Target, a DNA-binding MarR family transcriptional regulator from Sphingomicrobium: MGVNSSGEVIRLDGFLPYKLILLADRLSRRITSIAREEGDLTLSEWRVMAAVADRPGRTANEVVAITPMDKGVVSRSVRTLIDRGLLRREASDADGRLAHLYLTDAGGSAYEAVASKILLVDRQVREALPEEGYGAIEKGLDEMLRTLR

Starting design, a 70-residue minibinder: MSEKEEEIREKLEFIKRMLGDIMISLDDEEVYYERDEGNPENRIQLKIVRAKQPVVDKQYDIVEALLEAL

Computed backbone of the complex, before any changes:
């Protein structure tokens, strides 16, 4: 099925933005499954933990800034993770009404269990692509993200 | 989507952002007051924060449900 002669129809199987949406959906489902099976974590909880592992000491607003989650989702996920003993909060020395987030030892262990399986998925994708293909995709995605901020 | 429906959606999204701001602010206040529970004023404020959190959470859920219905 292709674009008709008037150019009014987007051919979905040859349209990069649609392929990116499909890929994002498939990755999200795979990560959700891994997070649940390996860490008993929701996708939102996993994303919070990953943001904190990436930079220990992030505030909740800093987590919101680098994830596709809104503030309410982040707030609830942080509370759940603290209640489970996977995350902890420390009041800022510079601003006592600002809390910094850290993984606990148990949180670090849960993070590693999930992350190790997610890295296998990344390796799968990397190995399915030609050597130059992965780098080109990375560059293209970075450019698209900057353009669509 | 009608002009009216779009306007309602925009207002609901704004309210949702404000509620999210309040949720994070309450979470940070909780940490602040937990630092010194020996201070009686902090114990009172901590009880107030913890009473507000479920109310704000429910309001956020209501707004999300309304947006989903649109």
């Amino acid at each position: 099925m292709g674009v008709n002669s008037s150019g009014e129809v987007i051919r979905l199987d040859g349209f990069l933005p649609y392929k990116l949406i499909l890929l994002a959906d498939r990755l999200s489902r795979r990560i959700t499954s891994i997070a649940r099976e390996e860490g008993d974590l929701t996708l939102s909880e996993w994303r919070v933990m990953a943001a904190v592992a990436d930079r220990p000491g992030r505030t909740a607003n800093e987590v919101v800034a680098i994830t596709p989650m809104d503030k309410g989702v982040v707030s609830r996920s942080v509370r759940t993770l603290i209640d489970r003993g996977l995350l902890r909060r420390e009041a800022s020395d510079a601003d006592g009404r600002l809390a910094h987030l850290y993984l606990t030892d148990a949180g670090g262990s849960a993070y590693e269990a999930v992350a190790s399986k997610i890295l296998l998925v990344d390796r799968q994708v990397r190995e399915a692509l030609p050597e130059e293909g992965y780098g080109a995709i990375e560059k293209g995605l970075d450019e698209m993200l900057r353009t669509l901020r | 989507m009608s002009e009216k429906e779009e306007e309602i959606r925009e207002k609901l999204e704004f309210i949702k952002r404000m509620l999210g701001d309040i949720m994070i602010s309450l979470d940070d206040e909780e940490v602040y007051y937990e630092r010194d529970e020996g201070n009686p004023e902090n114990r009172i404020q901590l009880k107030i924060v913890r009473a507000k959190q479920p109310v704000v959470d429910k309001q956020y859920d209501i707004v999300e449900a309304l947006l989903e219905a649109l």

The site is rich in positive charge. The target's helices present Lys71, Arg76 and Arg79 alongside Gly72 and Ser75, its strands carry Arg89, Ala91 and Arg97, and a loop adds the acidic Asp70. The binder meets this surface with helices 1 and 2.

All structures and outcomes here are model predictions, with no experimental check. Each mutant is built on the incumbent, the best design so far, and compared with it.

## Mutant 1

Helix 1 takes Gly20 to Trp and Asp27 to Glu. Gly20 grazes target Lys71 and Gly72. Asp27 hydrogen-bonds to target Ser75, forms a salt bridge with Arg79 and makes a backbone hydrogen bond with Arg89.

The mutant ranks far worse, and the model cannot place it reliably. Tryptophan may not fit where glycine sits, or the longer acid may upset the polar network, but the effects cannot be separated.

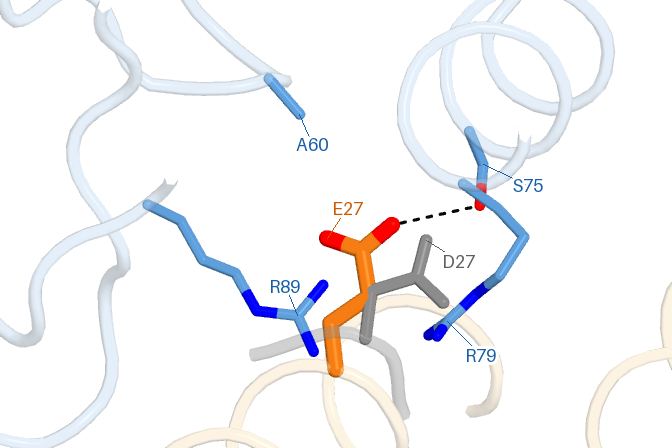
Asp27 to Glu near target Ser75, Arg79 and Arg89, with the old side chain gray, the new one orange and target residues blue. These views use one predicted model apiece and draw its polar contacts as dashes; some don't hold up in repeat predictions, and the text doesn't count them.

## Mutant 2

The mutations are Ile24 to Tyr in helix 1 and Gln53 to Tyr in helix 2. Ile24 rests against target Ala60, Asn61 and Lys71, and Gln53 against target Arg79.

This pair ranks worse. Both tyrosines keep those neighbors, and Tyr53 adds a hydrogen bond to target Ser75. However, binder Asp21, Met23 and Asp27 each lose some packing, suggesting that the added bulk displaces helix 1.

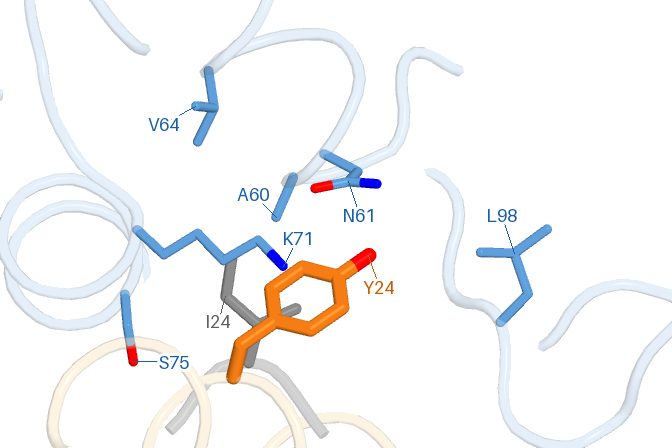
Ile24 to Tyr among target Ala60, Asn61, Val64 and Lys71.

## Mutant 3

Asp27 to Gln comes with Tyr60 to Ala. Asp27 links target Ser75, Arg79 and Arg89, while Tyr60, in helix 2, hydrogen-bonds to target Asp70 and covers Gly72.

The result ranks far worse, with no dependable bound arrangement. Glutamine cannot form a salt bridge and alanine lacks the ring and hydroxyl, so either loss could be responsible.

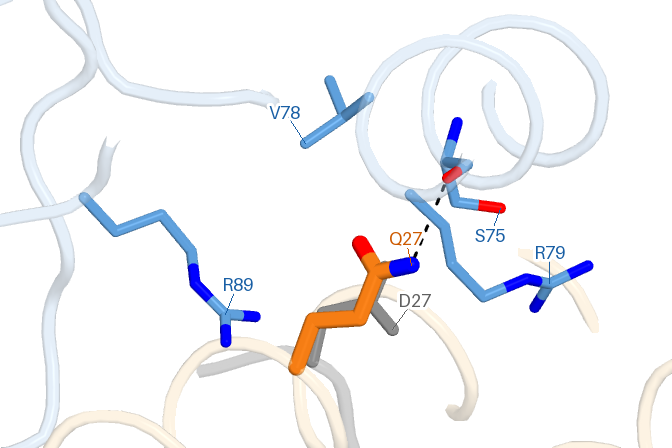
Asp27 to Gln beside target Ser75, Arg79 and Arg89.

## Mutant 4

Tyr32 to Lys replaces a helix 1 ring that lies against target Gly96 and Arg97.

The ranking is about the same, and the starting design remains the incumbent. Lys32 only brushes target Gly96, but binder Asp28 and Arg35 gain hydrogen bonds to the target backbone, which may compensate.

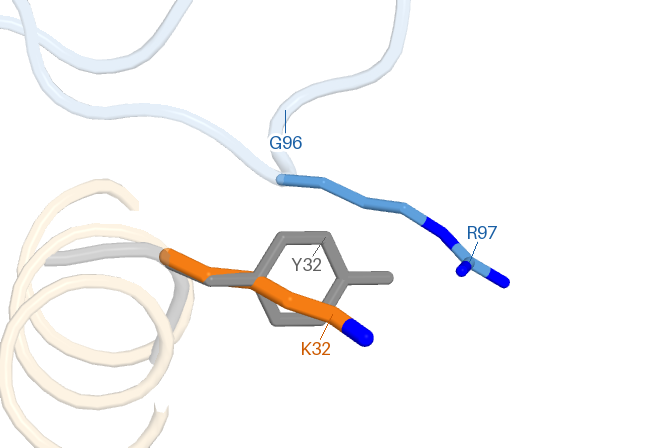
Tyr32 to Lys near target Gly96 and Arg97.

## Mutant 5

Neighbors in helix 1 change together, Lys16 to Arg and Arg17 to Asp. Lys16 forms a salt bridge with target Asp70, and Arg17 has no lasting partner on the target.

The mutant ranks better and becomes the incumbent. Arg16 only just reaches target Asp70, while Asp17 forms a salt bridge with target Lys71. Replacing a positive charge with a negative one beside that lysine is a plausible reason, though neither mutation is tested alone.

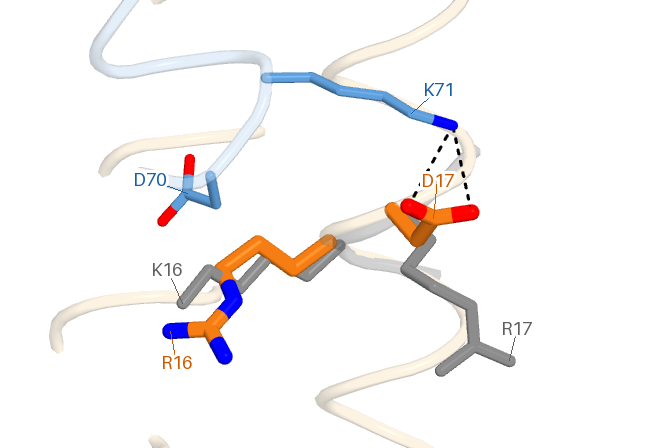
Lys16 to Arg and Arg17 to Asp beside target Asp70 and Lys71.

## Mutant 6

Val31 to Ala shortens a helix 1 side chain that presses against target Arg89, Glu90, Ala91 and Ala99.

It ranks better and is carried forward. Ala31 touches only target Arg89, but its neighbors gain: binder Asp28 hydrogen-bonds to the backbone of target Ala99, binder Tyr33 to target Arg97, and binder Glu34 pairs with target Arg89. The smaller residue probably lets the helix settle against the strands.

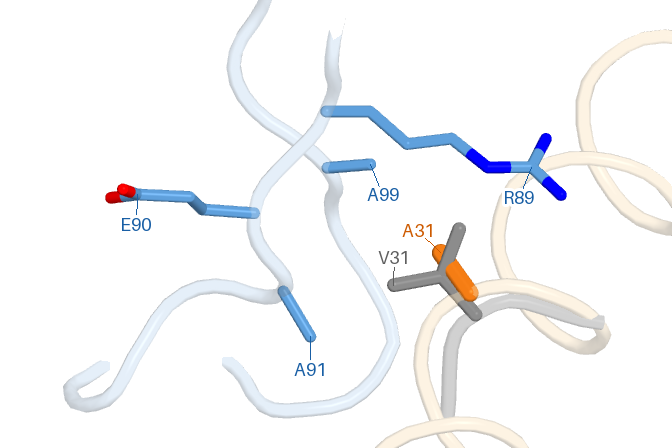
Val31 to Ala facing target Arg89, Glu90, Ala91 and Ala99.

## Mutant 7

Glu37 to Pro alters a binder loop residue with no persistent target contact.

The ranking hardly moves, so the incumbent stays. Pro37 is also clear of the target, and the loop appears to tolerate its rigid backbone.

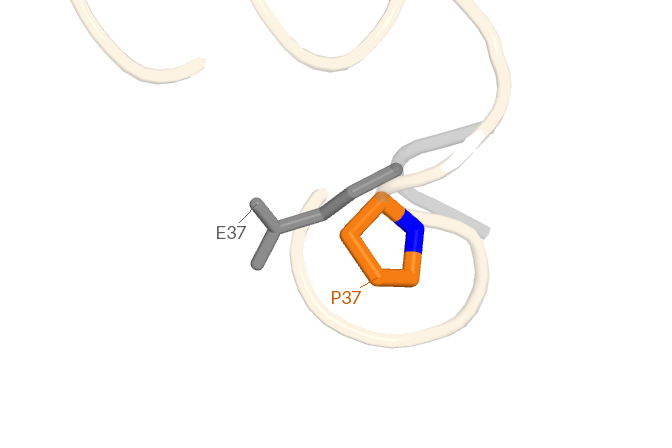
Glu37 to Pro, with no target residue close enough to be drawn.

## Mutant 8

Met18 to Lys changes a helix 1 position that does not consistently touch the target.

This mutant ranks better and takes over as incumbent. Lys18 stays off the target too. Binder Tyr32 gains contact with target Ala91, while binder Asp17 and Ile24 lose some packing. These shifts do not explain the gain.

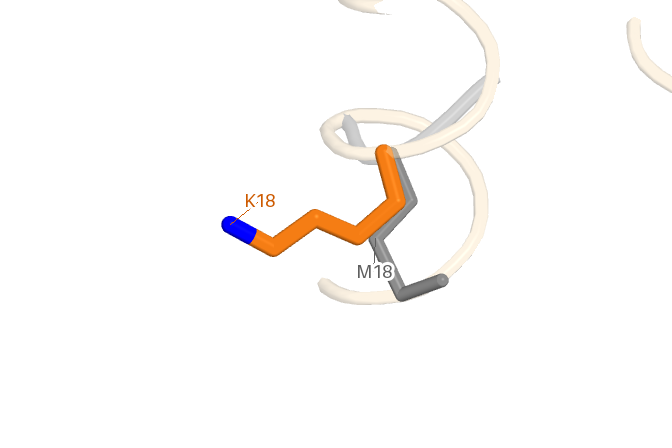
Met18 to Lys, with no target residue within drawing range.

## Mutant 9

Asp27 to Glu is paired with Asp57 to Thr. Both aspartates form salt bridges with target Arg79. Asp27 also bonds to target Ser75 and Arg89, while Asp57, in helix 2, lies against target Arg76 and makes a backbone hydrogen bond with it.

Together they rank far worse. Glu27 pairs with target Arg79 and Arg89 but loses Ser75, and Thr57 merely skims target Arg76. The lost hydrogen bonds and the missing charge at 57 could each contribute.

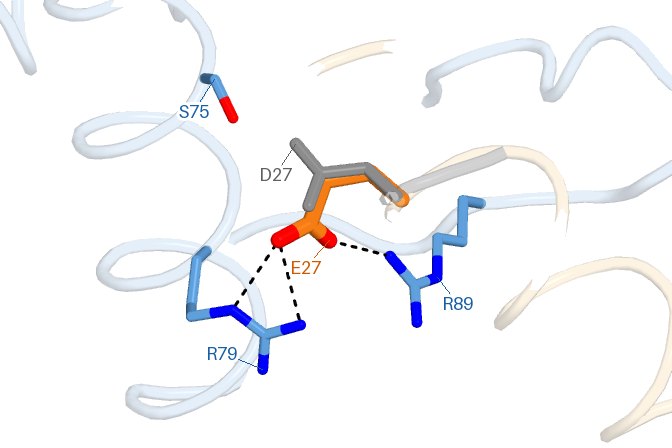
Asp27 to Glu with target Ser75, Arg79 and Arg89.

## Mutant 10

Glu30 to Thr replaces a helix 1 acid that forms a salt bridge with target Arg89.

The design ranks worse. Thr30 still touches the arginine but cannot balance its charge. Binder Asp27 also loses its backbone hydrogen bond with that residue, so the glutamate likely helps hold the helix in position.

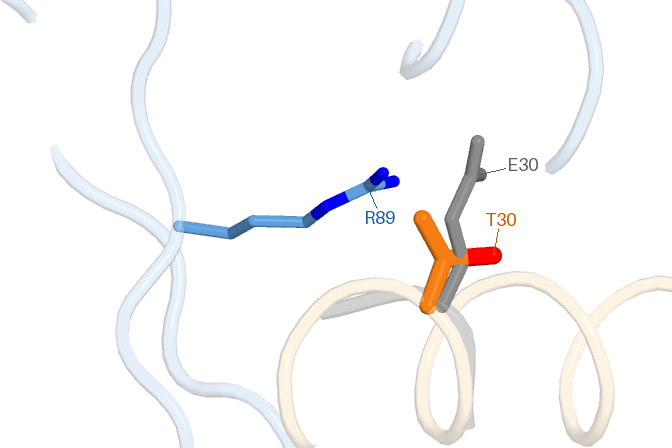
Glu30 to Thr next to target Arg89.

## Mutant 11

Tyr32 to Trp enlarges the ring that now rests on target Ala91 and Arg97.

The mutant ranks roughly level with the incumbent and is not kept. Trp32 extends to target Ser92 and Asp93 without clear benefit. Since lysine also made little difference, this position seems permissive.

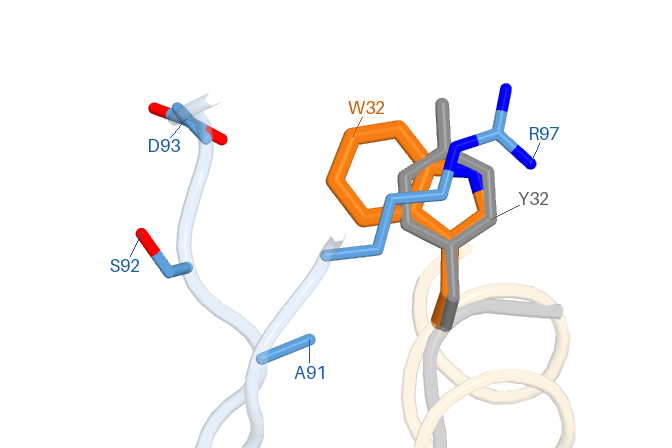
Tyr32 to Trp alongside target Ala91, Ser92, Asp93 and Arg97.

## Mutant 12

Asp27 to His, made alone, changes the residue joining target Ser75, Arg79 and Arg89.

It ranks far worse. His27 retains only the backbone hydrogen bond with target Arg89. A bulkier, mostly neutral ring apparently cannot replace a short carboxylate that serves both the serine and Arg79.

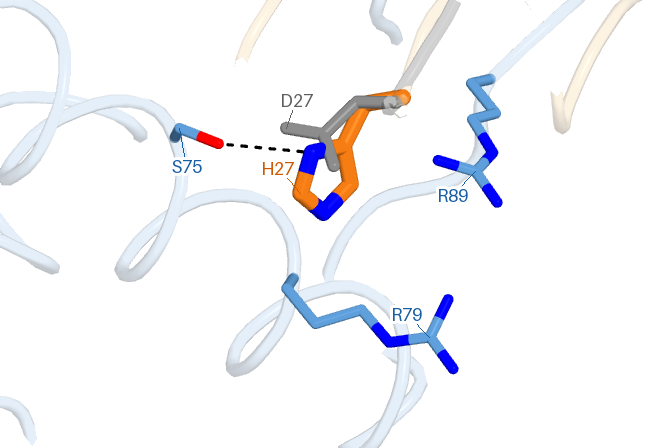
Asp27 to His near target Ser75, Arg79 and Arg89.

## Mutant 13

Arg35 to Gln affects a late helix 1 residue that touches target Ala91 and forms a salt bridge with Asp93.

The ranking is essentially unchanged, and the incumbent stands. Gln35 stays against target Ala91 and hydrogen-bonds to its backbone, perhaps offsetting the lost salt bridge.

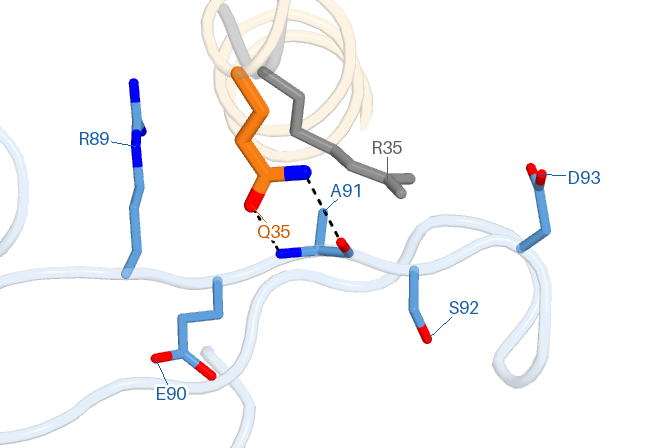
Arg35 to Gln beside target Ala91, Ser92 and Asp93.

## Mutant 14

Gly20 to Trp is combined with Arg35 to Leu. Gly20 sits just at the surface of target Lys71 and Gly72, and Arg35 reaches target Ala91 and Asp93.

The combination ranks far worse and yields no trustworthy complex. Trp20, shared with mutant 1, is the likelier cause, since it puts a large ring where the helices come close. Leu35 cannot be excluded, because it can make neither arginine's salt bridge nor a side-chain hydrogen bond.

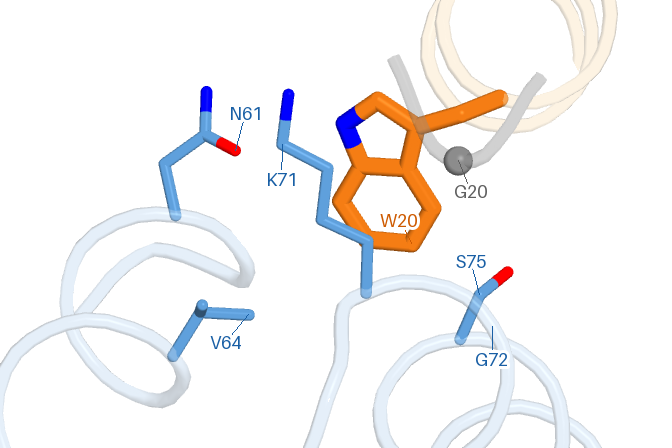
Gly20 to Trp amid target Asn61, Val64, Lys71, Gly72 and Ser75.

## Mutant 15

Helix 2 takes Asp57 to Arg and Lys58 to Arg. Asp57 engages target Arg76 and Arg79, whereas Lys58 only grazes target Arg76.

This mutant ranks far worse. Arg57 puts positive charge near target Arg79, and Arg58 finds no regular target partner. Turning a salt bridge into a repulsion probably matters most, although the pair is not separated.

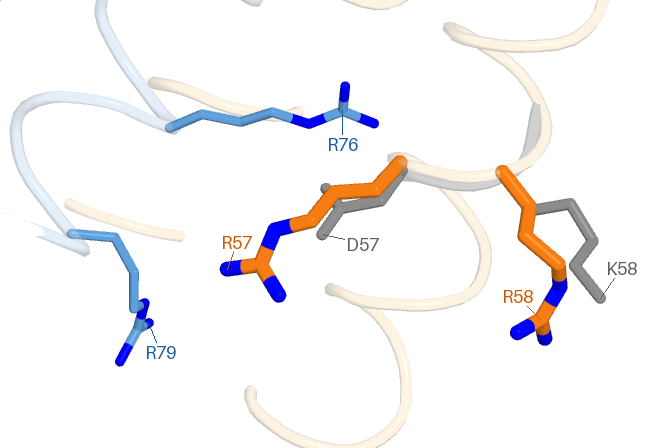
Asp57 to Arg and Lys58 to Arg opposite target Arg76 and Arg79.

## Mutant 16

Met23 to Arg replaces a nonpolar helix 1 side chain lying over target Gly72 and Ser75.

The change ranks far worse. Arg23 hydrogen-bonds to the backbone of target Gly72 but sits close to Arg76 and Arg79, and binder Asp57 loses its backbone hydrogen bond with target Arg76. Repulsion likely outweighs the new bond.

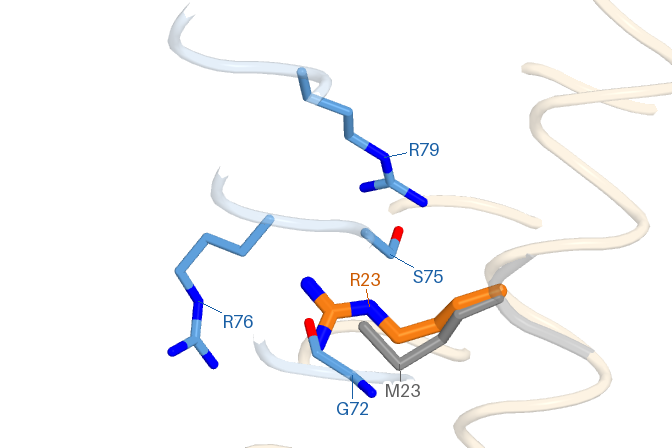
Met23 to Arg near target Gly72, Ser75, Arg76 and Arg79.

## The final design

The best design overall is mutant 8: MSEKEEEIREKLEFIRDKLGDIMISLDDEEAYYERDEGNPENRIQLKIVRAKQPVVDKQYDIVEALLEAL

It carries Lys16 to Arg, Arg17 to Asp, Met18 to Lys and Val31 to Ala. It ranks far better than the start, and its interface is predicted with confidence.

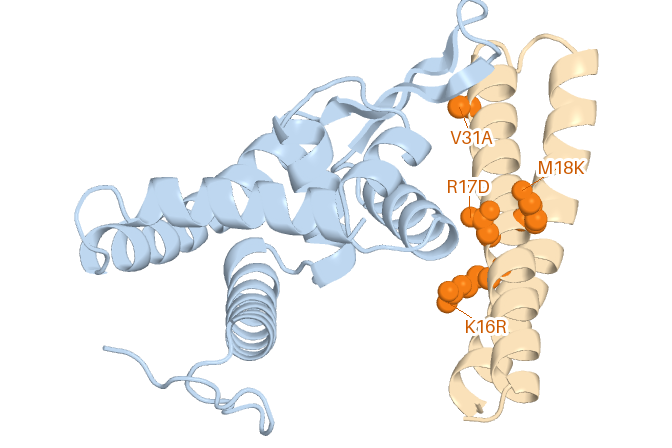
The whole final complex, with the target pale blue, the binder pale orange and side chains that differ from the start as orange spheres.

## What the target wants

The predictions favor acids facing the target's positive charges. Binder Asp27, between target Ser75 and Arg79, has the strongest support: every mutant replacing it ranks far worse, though only histidine is tested alone. Binder Glu30 is favored at target Arg89 and, on evidence from paired mutations, so are binder Asp57 at target Arg79 and binder Asp17 at target Lys71. Binder Asp21, Glu34 and Asp61 add further modelled salt bridges but are never varied.

Between the charges, the predictions favor a close fit: alanine at binder position 31, uncharged Met23 and probably Gly20. Binder Ile24 and Tyr60 also seem worth keeping, although neither is changed alone. Binder positions 32, 35 and 37 allow some variety, and Lys18 helps for no evident reason.

The things to avoid are positive side chains near target Arg76 and Arg79, removal of the central acids, and probably large rings at binder positions 20 and 24.